User: The target is a bacterial acetyltransferase (GNAT) domain-containing protein.

Target sequence: MLFRRNRVEYSDGVIDLIPIHIGVLNRELALGHEQIWKITIHDQKQEIGQISYRDGEGRNVYYFGHIGYHIDPLYRGKHYAYRACRLLAREIRLSGKSSVVITCDPDNEASRKTCIKLGCFFERIADVPEDIYSRFEISHTKCRYIWHVESTDER

Starting minibinder: NEDEEFNTRRLEYQLFLEQNEGMLELYRDRLLANPELAGGYREVRAILREARRVEAEAGDDPEKVREFARLVRRARAILRDILERLRR

Computed backbone of the complex, before any changes:
Amino acid sequence: MLFRRNRVEYSDGVIDLIPIHIGVLNRELALGHEQIWKITIHDQKQEIGQISYRDGEGRNVYYFGHIGYHIDPLYRGKHYAYRACRLLAREIRLSGKSSVVITCDPDNEASRKTCIKLGCFFERIADVPEDIYSRFEISHTKCRYIWHVESTDER
Amino acid sequence: NEDEEFNTRRLEYQLFLEQNEGMLELYRDRLLANPELAGGYREVRAILREARRVEAEAGDDPEKVREFARLVRRARAILRDILERLRR
Repeated sequence: MLFRRNRVEYSDGVIDLIPIHIGVLNRELALGHEQIWKITIHDQKQEIGQISYRDGEGRNVYYFGHIGYHIDPLYRGKHYAYRACRLLAREIRLSGKSSVVITCDPDNEASRKTCIKLGCFFERIADVPEDIYSRFEISHTKCRYIWHVESTDER
Repeated sequence: NEDEEFNTRRLEYQLFLEQNEGMLELYRDRLLANPELAGGYREVRAILREARRVEAEAGDDPEKVREFARLVRRARAILRDILERLRR
């Protein structure tokens, strides 16, 4: 077994990202190496959501994005998704990327607001091919946002 | 249906204009300070200004709607190039 572990916790004093998984989760989906963190309120055990980062550059990543997240409904509206994304900036740079894709359903106003607050550029609404949405859980259209992480670090 | 696809594409282009004009304004000074990006920045801003004008005049005129779409697609290509250069 390797002597090194890739389980890194992050915090901004408001939330903590606590790693729960590292690896290739689904070879068929081919999103690359994926890391998943639970999101908790800082110094509390209360899980409020999860965030994932995957470093693939394959066809399916175009629609699933490099970053996925979910915040439990009771904790929405407090910018926790925004904070979680910002805490991932170091992981993204360590994987060798300066820009990543975040996707969301066009009707997901909360996620679109998070992308705007991060300073993402909007690219397009992409139609998901049938061979993807018939095999995997994903909507038929996705907004694609491009987050340039180095510009966020310059803030 | 064809009407739904048309409305989806027009809405996509309207979203591109609205959201990226704001982001380009926020990053104006950073992009203009970089000699490799300043030309593309000025060009994409000029195209989006023209796109907004054309969209405001378009109504249901199919030639104007096509012109709007062409301008947005051109702006998207330039923006993609800016973002690619930022990755390097």

Expert: Every structure and binding outcome here is a prediction from modelling, not a measurement.

User: For the first trial, determine whether tryptophan in place of the binder's Glu12 retains, exceeds, or falls short of the starting design's predicted binding.

Expert: It is predicted to fall short. Glu12, on helix 1, forms a salt bridge with the target's Arg124 and a hydrogen bond to the backbone of Ile125. Tryptophan lies against the target's Pro106, Arg112, Ile125 and Cys143 but makes neither polar link, and the binder's Gln19 loses its hydrogen bond to the target's Tyr145. Added bulk apparently cannot replace those bonds.

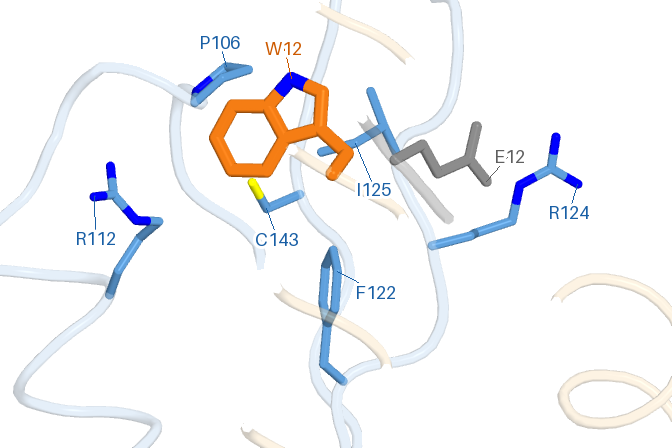
Tryptophan in place of Glu12 near the target's Arg124 and Ile125, with the old side chain gray, the new one orange and target residues blue. Here and below, any dashes link polar atoms that lie close in one sampled model; the discussion ignores those that don't recur across predictions.

User: Thinking about tyrosine in place of the binder's Leu26. Worth it?

Expert: Probably not; binding is predicted to fall. Leu26, on helix 1, only grazes the target's Arg155, and tyrosine only grazes Lys117. The binder shifts, and its Leu24 leaves the target's Phe121, so the ring seems to disturb the fit while gaining little.

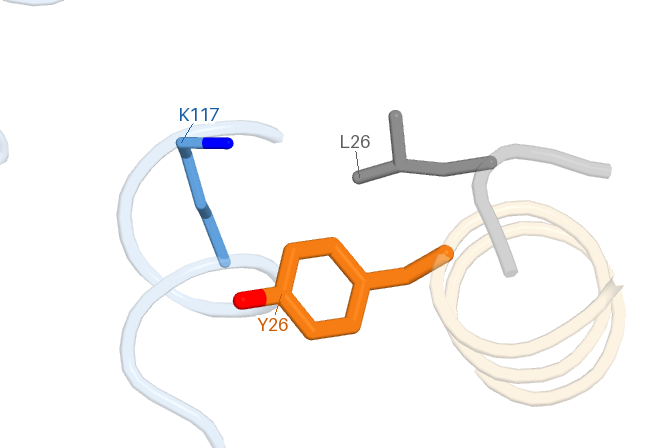
Tyrosine in place of Leu26 near the target's Lys117, with the old binder laid onto the new pose.

User: With serine in place of the binder's Glu12 and tyrosine in place of Gln19, is the variant expected to bind less well than the running best?

Expert: No, comparable binding is predicted, and the starting design stays. Serine gives up the salt bridge to the target's Arg124 but keeps the backbone bond to Ile125. Tyr19 trades a hydrogen bond to the target's Tyr145 for bonds to the backbone of Cys115, Ile116 and Cys120, and nestles against Phe121 and Phe122. A gain there may offset a loss at position 12.

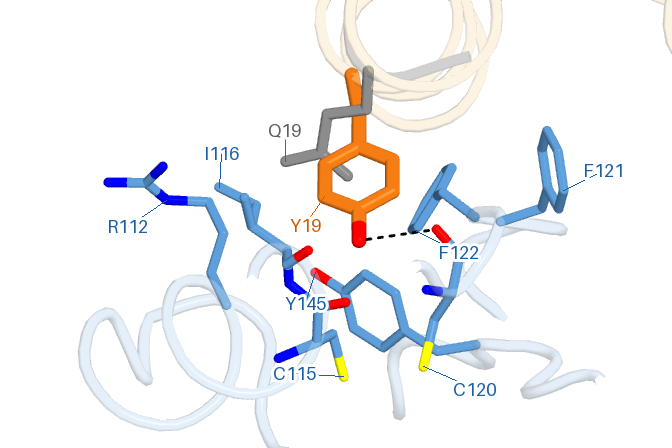
Tyrosine in place of Gln19 among the target's Cys115, Ile116, Cys120, Phe121, Phe122 and Tyr145.

User: How does the binder compare with arginine in place of Thr8 and phenylalanine in place of Arg80?

Expert: It is predicted to exceed the running best in binding, so both mutations carry forward. Thr8, on helix 1, has no lasting target contact, whereas arginine pairs with the target's acidic Asp127. On helix 3, Phe80 exchanges a salt bridge with the target's Glu123 for packing against Glu123 and Ile146. The new charge pair, the nonpolar contact or both could be responsible.

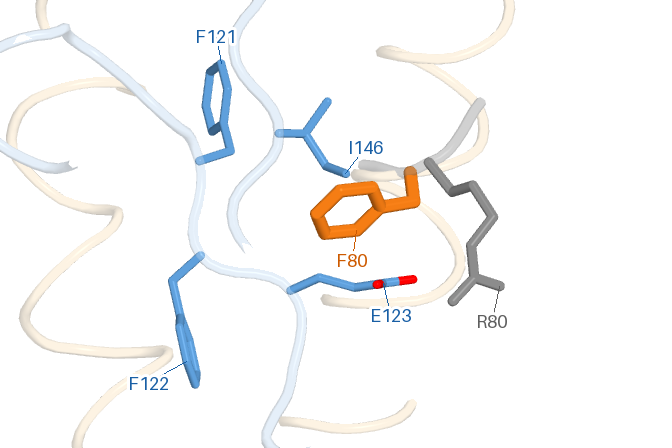
Phenylalanine in place of Arg80 beside the target's Phe121, Glu123 and Ile146.

User: Is it worth putting leucine in place of the binder's Arg76 and phenylalanine in place of Leu79?

Expert: Probably not; binding is predicted to fall sharply. In the running best, Arg76 hydrogen-bonds to the backbone of the target's Glu123, and Leu79 rests on Phe121. The variant has no reliable docked position, so its contacts are unknown. Leucine's side chain cannot make that bond and phenylalanine may crowd helix 3, but the effects cannot be separated.

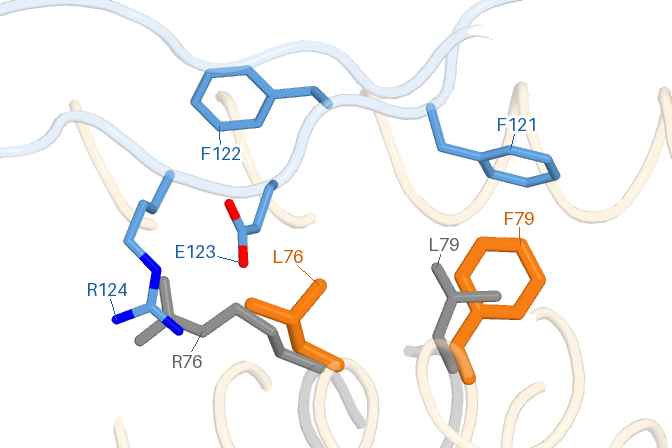
Leucine in place of Arg76 and phenylalanine in place of Leu79 near the target's Phe121 through Arg124, with the variant laid onto the earlier pose.

User: Is lysine in place of the binder's Arg76 expected to weaken binding?

Expert: Yes, weaker binding is predicted. Lysine keeps the charge and the bond to the target's Glu123 backbone, but loses arginine's packing against Glu123 and Arg124. The salt bridge from the binder's Arg9 to the target's Asp127 also goes. Arginine's broad, flat tip seems to supply more than charge.

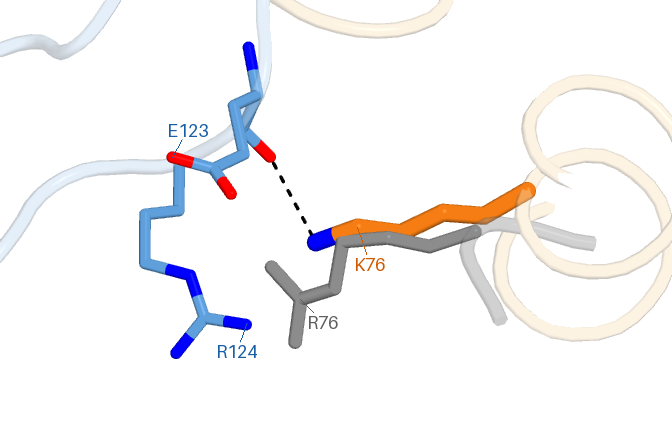
Lysine in place of Arg76 beside the target's Glu123 and Arg124.

User: Determine how threonine in place of the binder's Arg87 compares with the running best.

Expert: It exceeds it in predicted binding and is kept. Arg87, at the end of helix 3, hydrogen-bonds with the target's Ser98 and Ser99. Threonine bonds to Ser98 and sits against His148, while the binder's Phe80 gains contact with the target's Phe121. The shorter side chain may let the helix settle more snugly.

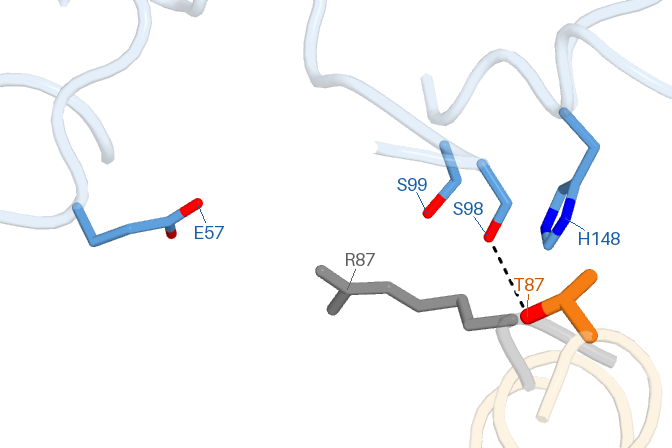
Threonine in place of Arg87 near the target's Ser98, Ser99 and His148.

User: Thinking about methionine in place of the binder's Phe16. Any benefit?

Expert: Probably not; a drop in binding is predicted. Phe16, on helix 1, leans on the target's Phe122, which methionine hardly reaches. The binder moves, gaining contacts with the target's Ile125 but losing hydrogen bonds from its own Gln19 and Asn20. In this design, the ring may help hold the helix in position.

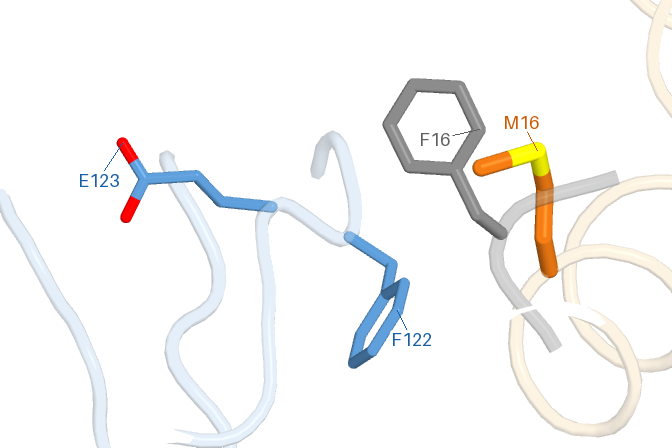
Methionine in place of Phe16 beside the target's Phe122 and Glu123.

User: Would one anticipate a drop in predicted binding with valine in place of the binder's Arg9 and tryptophan in place of Phe80?

Expert: Yes, much weaker binding is predicted. Arg9, on helix 1, pairs with the target's Asp127 and bonds to the Ile125 backbone; short, nonpolar valine does neither. Tryptophan keeps contact with the target's Ile146 but loses Phe121 and Glu123, despite its larger ring. Either loss could matter.

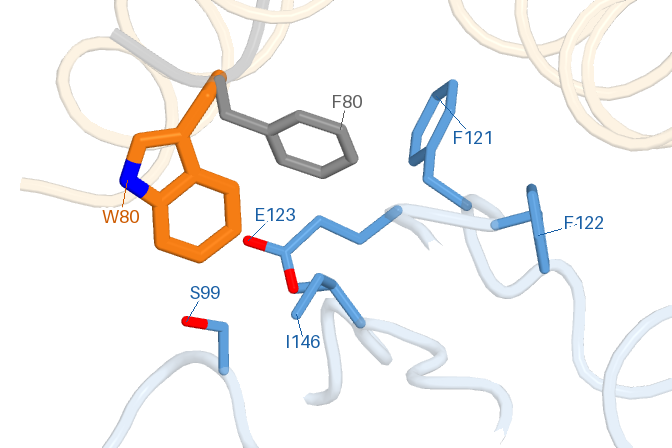
Tryptophan in place of Phe80 near the target's Phe121, Glu123 and Ile146.

User: Does the binder gain, hold or lose with aspartate in place of both Arg30 and Leu79?

Expert: It is predicted to fall short. Arg30, on helix 1, only brushes the target's Ser151 and Glu154, while Leu79 covers Phe121. Neither aspartate makes steady contact, and the binder shifts, losing hydrogen bonds from its Gln19 and Asn20. A carboxylate plausibly suits that aromatic surface poorly, though neither mutation is tested alone.

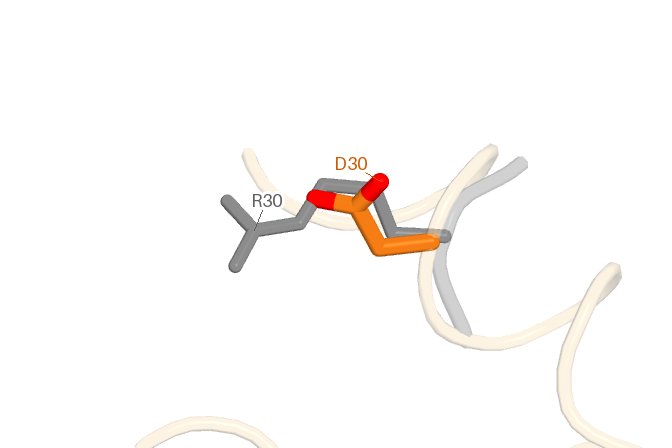
Aspartate in place of Arg30, with the old binder laid onto the new pose and no target residue close enough to draw.

User: What about isoleucine in place of the binder's Arg8 and phenylalanine in place of Asn20? Worth it?

Expert: Probably not; a large loss of binding is predicted. Isoleucine touches the target's Ile125 but forfeits the salt bridge with Asp127. Asn20, on helix 1, bonds to the target's Phe122 backbone, whereas phenylalanine finds no steady partner and the pose changes. Losing two polar links together probably outweighs the new nonpolar contacts.

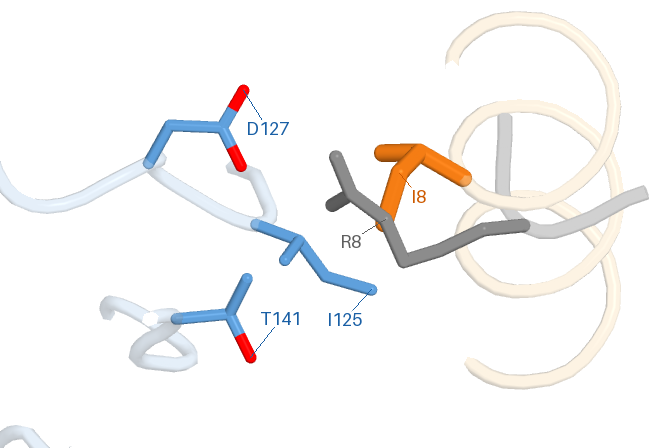
Isoleucine in place of Arg8 near the target's Ile125, Asp127 and Thr141.

User: Would one expect the binder to do less well with lysine in place of Arg76 and arginine in place of Phe80?

Expert: Yes, far weaker binding is predicted. Lysine again keeps the backbone bond to the target's Glu123 but loses packing. Arg80 holds none of phenylalanine's contacts with the target's Phe121, Glu123 and Ile146, nor does it regain its original salt bridge. Lysine alone costs less in an earlier design, suggesting that losing the ring adds to the damage.

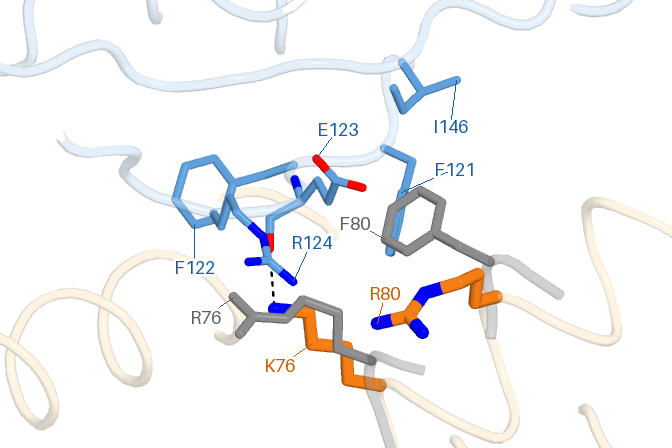
Lysine in place of Arg76 and arginine in place of Phe80 near the target's Phe121, Glu123, Arg124 and Ile146.

User: Determine how aspartate in place of the binder's Glu12, with arginine in place of Leu83, compares with the running best.

Expert: It falls far short in predicted binding. Glu12 spans the target's Phe122, Arg124 and Ile125, and Leu83, on helix 3, lies on Phe121. No trustworthy arrangement emerges for the variant. Aspartate has less reach, and arginine brings charge to a nonpolar contact, so either could contribute.

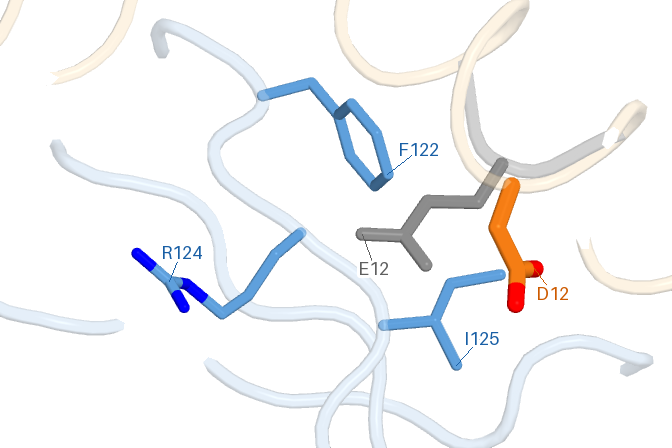
Aspartate in place of Glu12 near the target's Phe122, Arg124 and Ile125, with the variant laid onto the earlier pose.

User: Thinking about asparagine in place of the binder's Gln19 and leucine in place of Met23. Worth it?

Expert: Probably, yes. A large gain in binding is predicted, and both mutations carry forward. Gln19 bonds to the target's Tyr145, whereas the shorter asparagine bonds to the backbone of Cys120 and Phe122. Leu23, like methionine, lies on the target's Gly119 and Phe121.

The binder resettles: its Asn20 lets go of the target's Phe122, its Arg8 and Leu11 meet Ile125, and its Leu15 meets Arg112. Asparagine's amide may anchor helix 1 well, but leucine's share cannot be separated out.

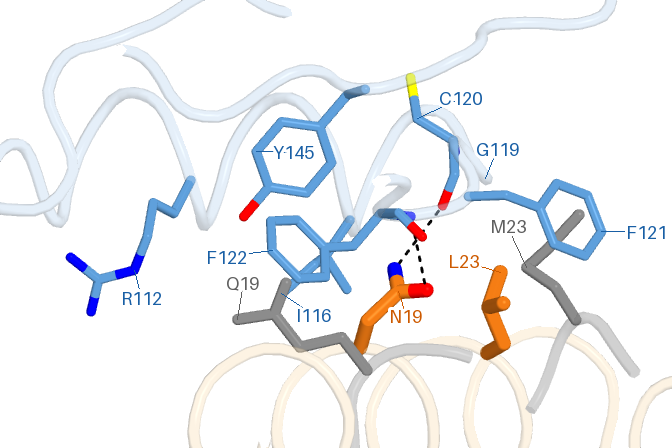
Asparagine in place of Gln19 and leucine in place of Met23 beside the target's Gly119, Cys120, Phe121, Phe122 and Tyr145.

User: With methionine in place of both Phe16 and Phe68, is the binder expected to hold the target less well?

Expert: No, comparable binding is expected, and the running best stays. Position 68, on helix 3, makes no steady target contact either way. Met16 loses touch with the target's Glu123 but this time stays against Phe122. Perhaps the resettled helix depends less on the ring, although the second mutation clouds the comparison.

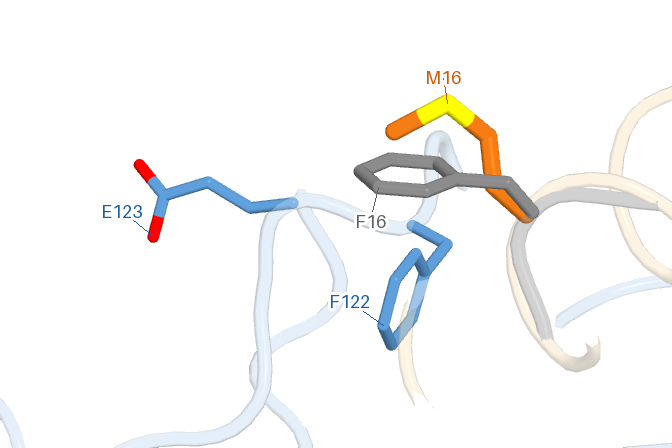
Methionine in place of Phe16 next to the target's Phe122 and Glu123.

User: Where does the binder stand with isoleucine in place of Glu12 and glutamine in place of Leu26?

Expert: Far short of the running best in predicted binding. Leu26 only skims the target's Ile116, Lys117 and Gly119, whereas Glu12 bonds to the Ile125 backbone, which isoleucine's side chain cannot do. That makes position 12 the likelier cause, but without a dependable model of the complex this remains an inference.

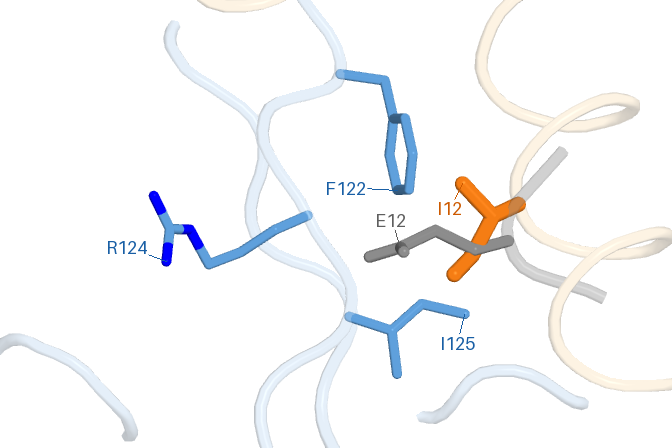
Isoleucine in place of Glu12 near the target's Phe122, Arg124 and Ile125.

User: Is aspartate in place of the binder's Glu12 worth it on its own?

Expert: Probably not; binding is predicted to fall. Aspartate keeps the charge and the bond to the target's Ile125 backbone but, one carbon shorter, loses contact with Phe122 and Arg124. Glutamate's length appears to count too.

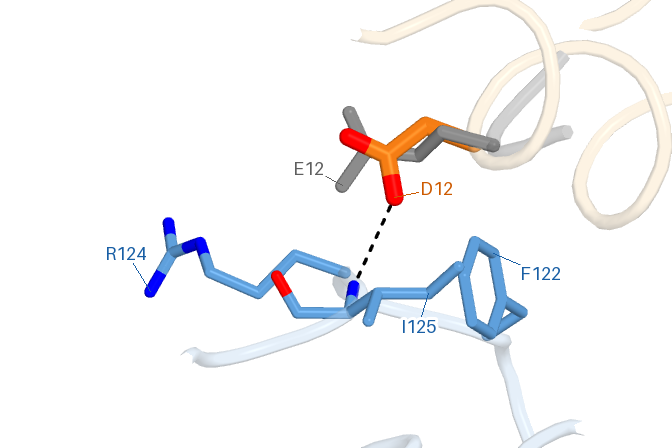
Aspartate in place of Glu12 beside the target's Phe122, Arg124 and Ile125.

User: Which design is best overall?

Expert: The one carrying Arg8, Asn19, Leu23, Phe80 and Thr87. Its predicted binding is far better than the starting design's, and its interface is modelled with confidence.

Final sequence: NEDEEFNRRRLEYQLFLENNEGLLELYRDRLLANPELAGGYREVRAILREARRVEAEAGDDPEKVREFARLVRRARAILFDILERLTR

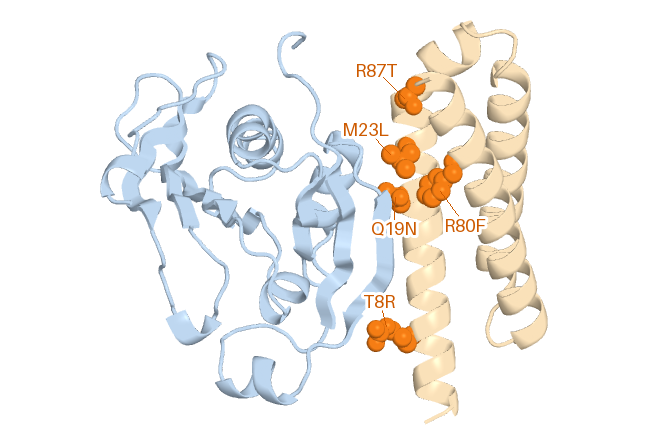
The whole final complex, with the target pale blue, the binder pale orange and side chains that differ from the start as orange spheres.

User: What does this target want from a binder?

Expert: The predictions favor a binder that grips the target's stretch from Cys120 to Asp127. Polar side chains should meet its backbone: the binder's Glu12 at Ile125, Asn19 at Cys120 and Phe122, and Arg76 at Phe122. Nonpolar ones should cover its exposed side chains: the binder's Leu23, Phe80 and Leu83 on Phe121, Leu15 and Phe16 on Phe122, and Leu11 on Ile125. The binder's Arg8 and Glu18 add salt bridges to the target's Asp127 and Arg112. Threonine is favored over arginine at binder position 87, though it makes no steady contact in the final model.

The predictions disfavor tryptophan or aspartate at binder position 12, lysine at 76 and tyrosine at 26. Less certainly, since those mutations come in pairs, they also disfavor charged residues facing the target's Phe121 and nonpolar replacements for the side chains that bond to its backbone.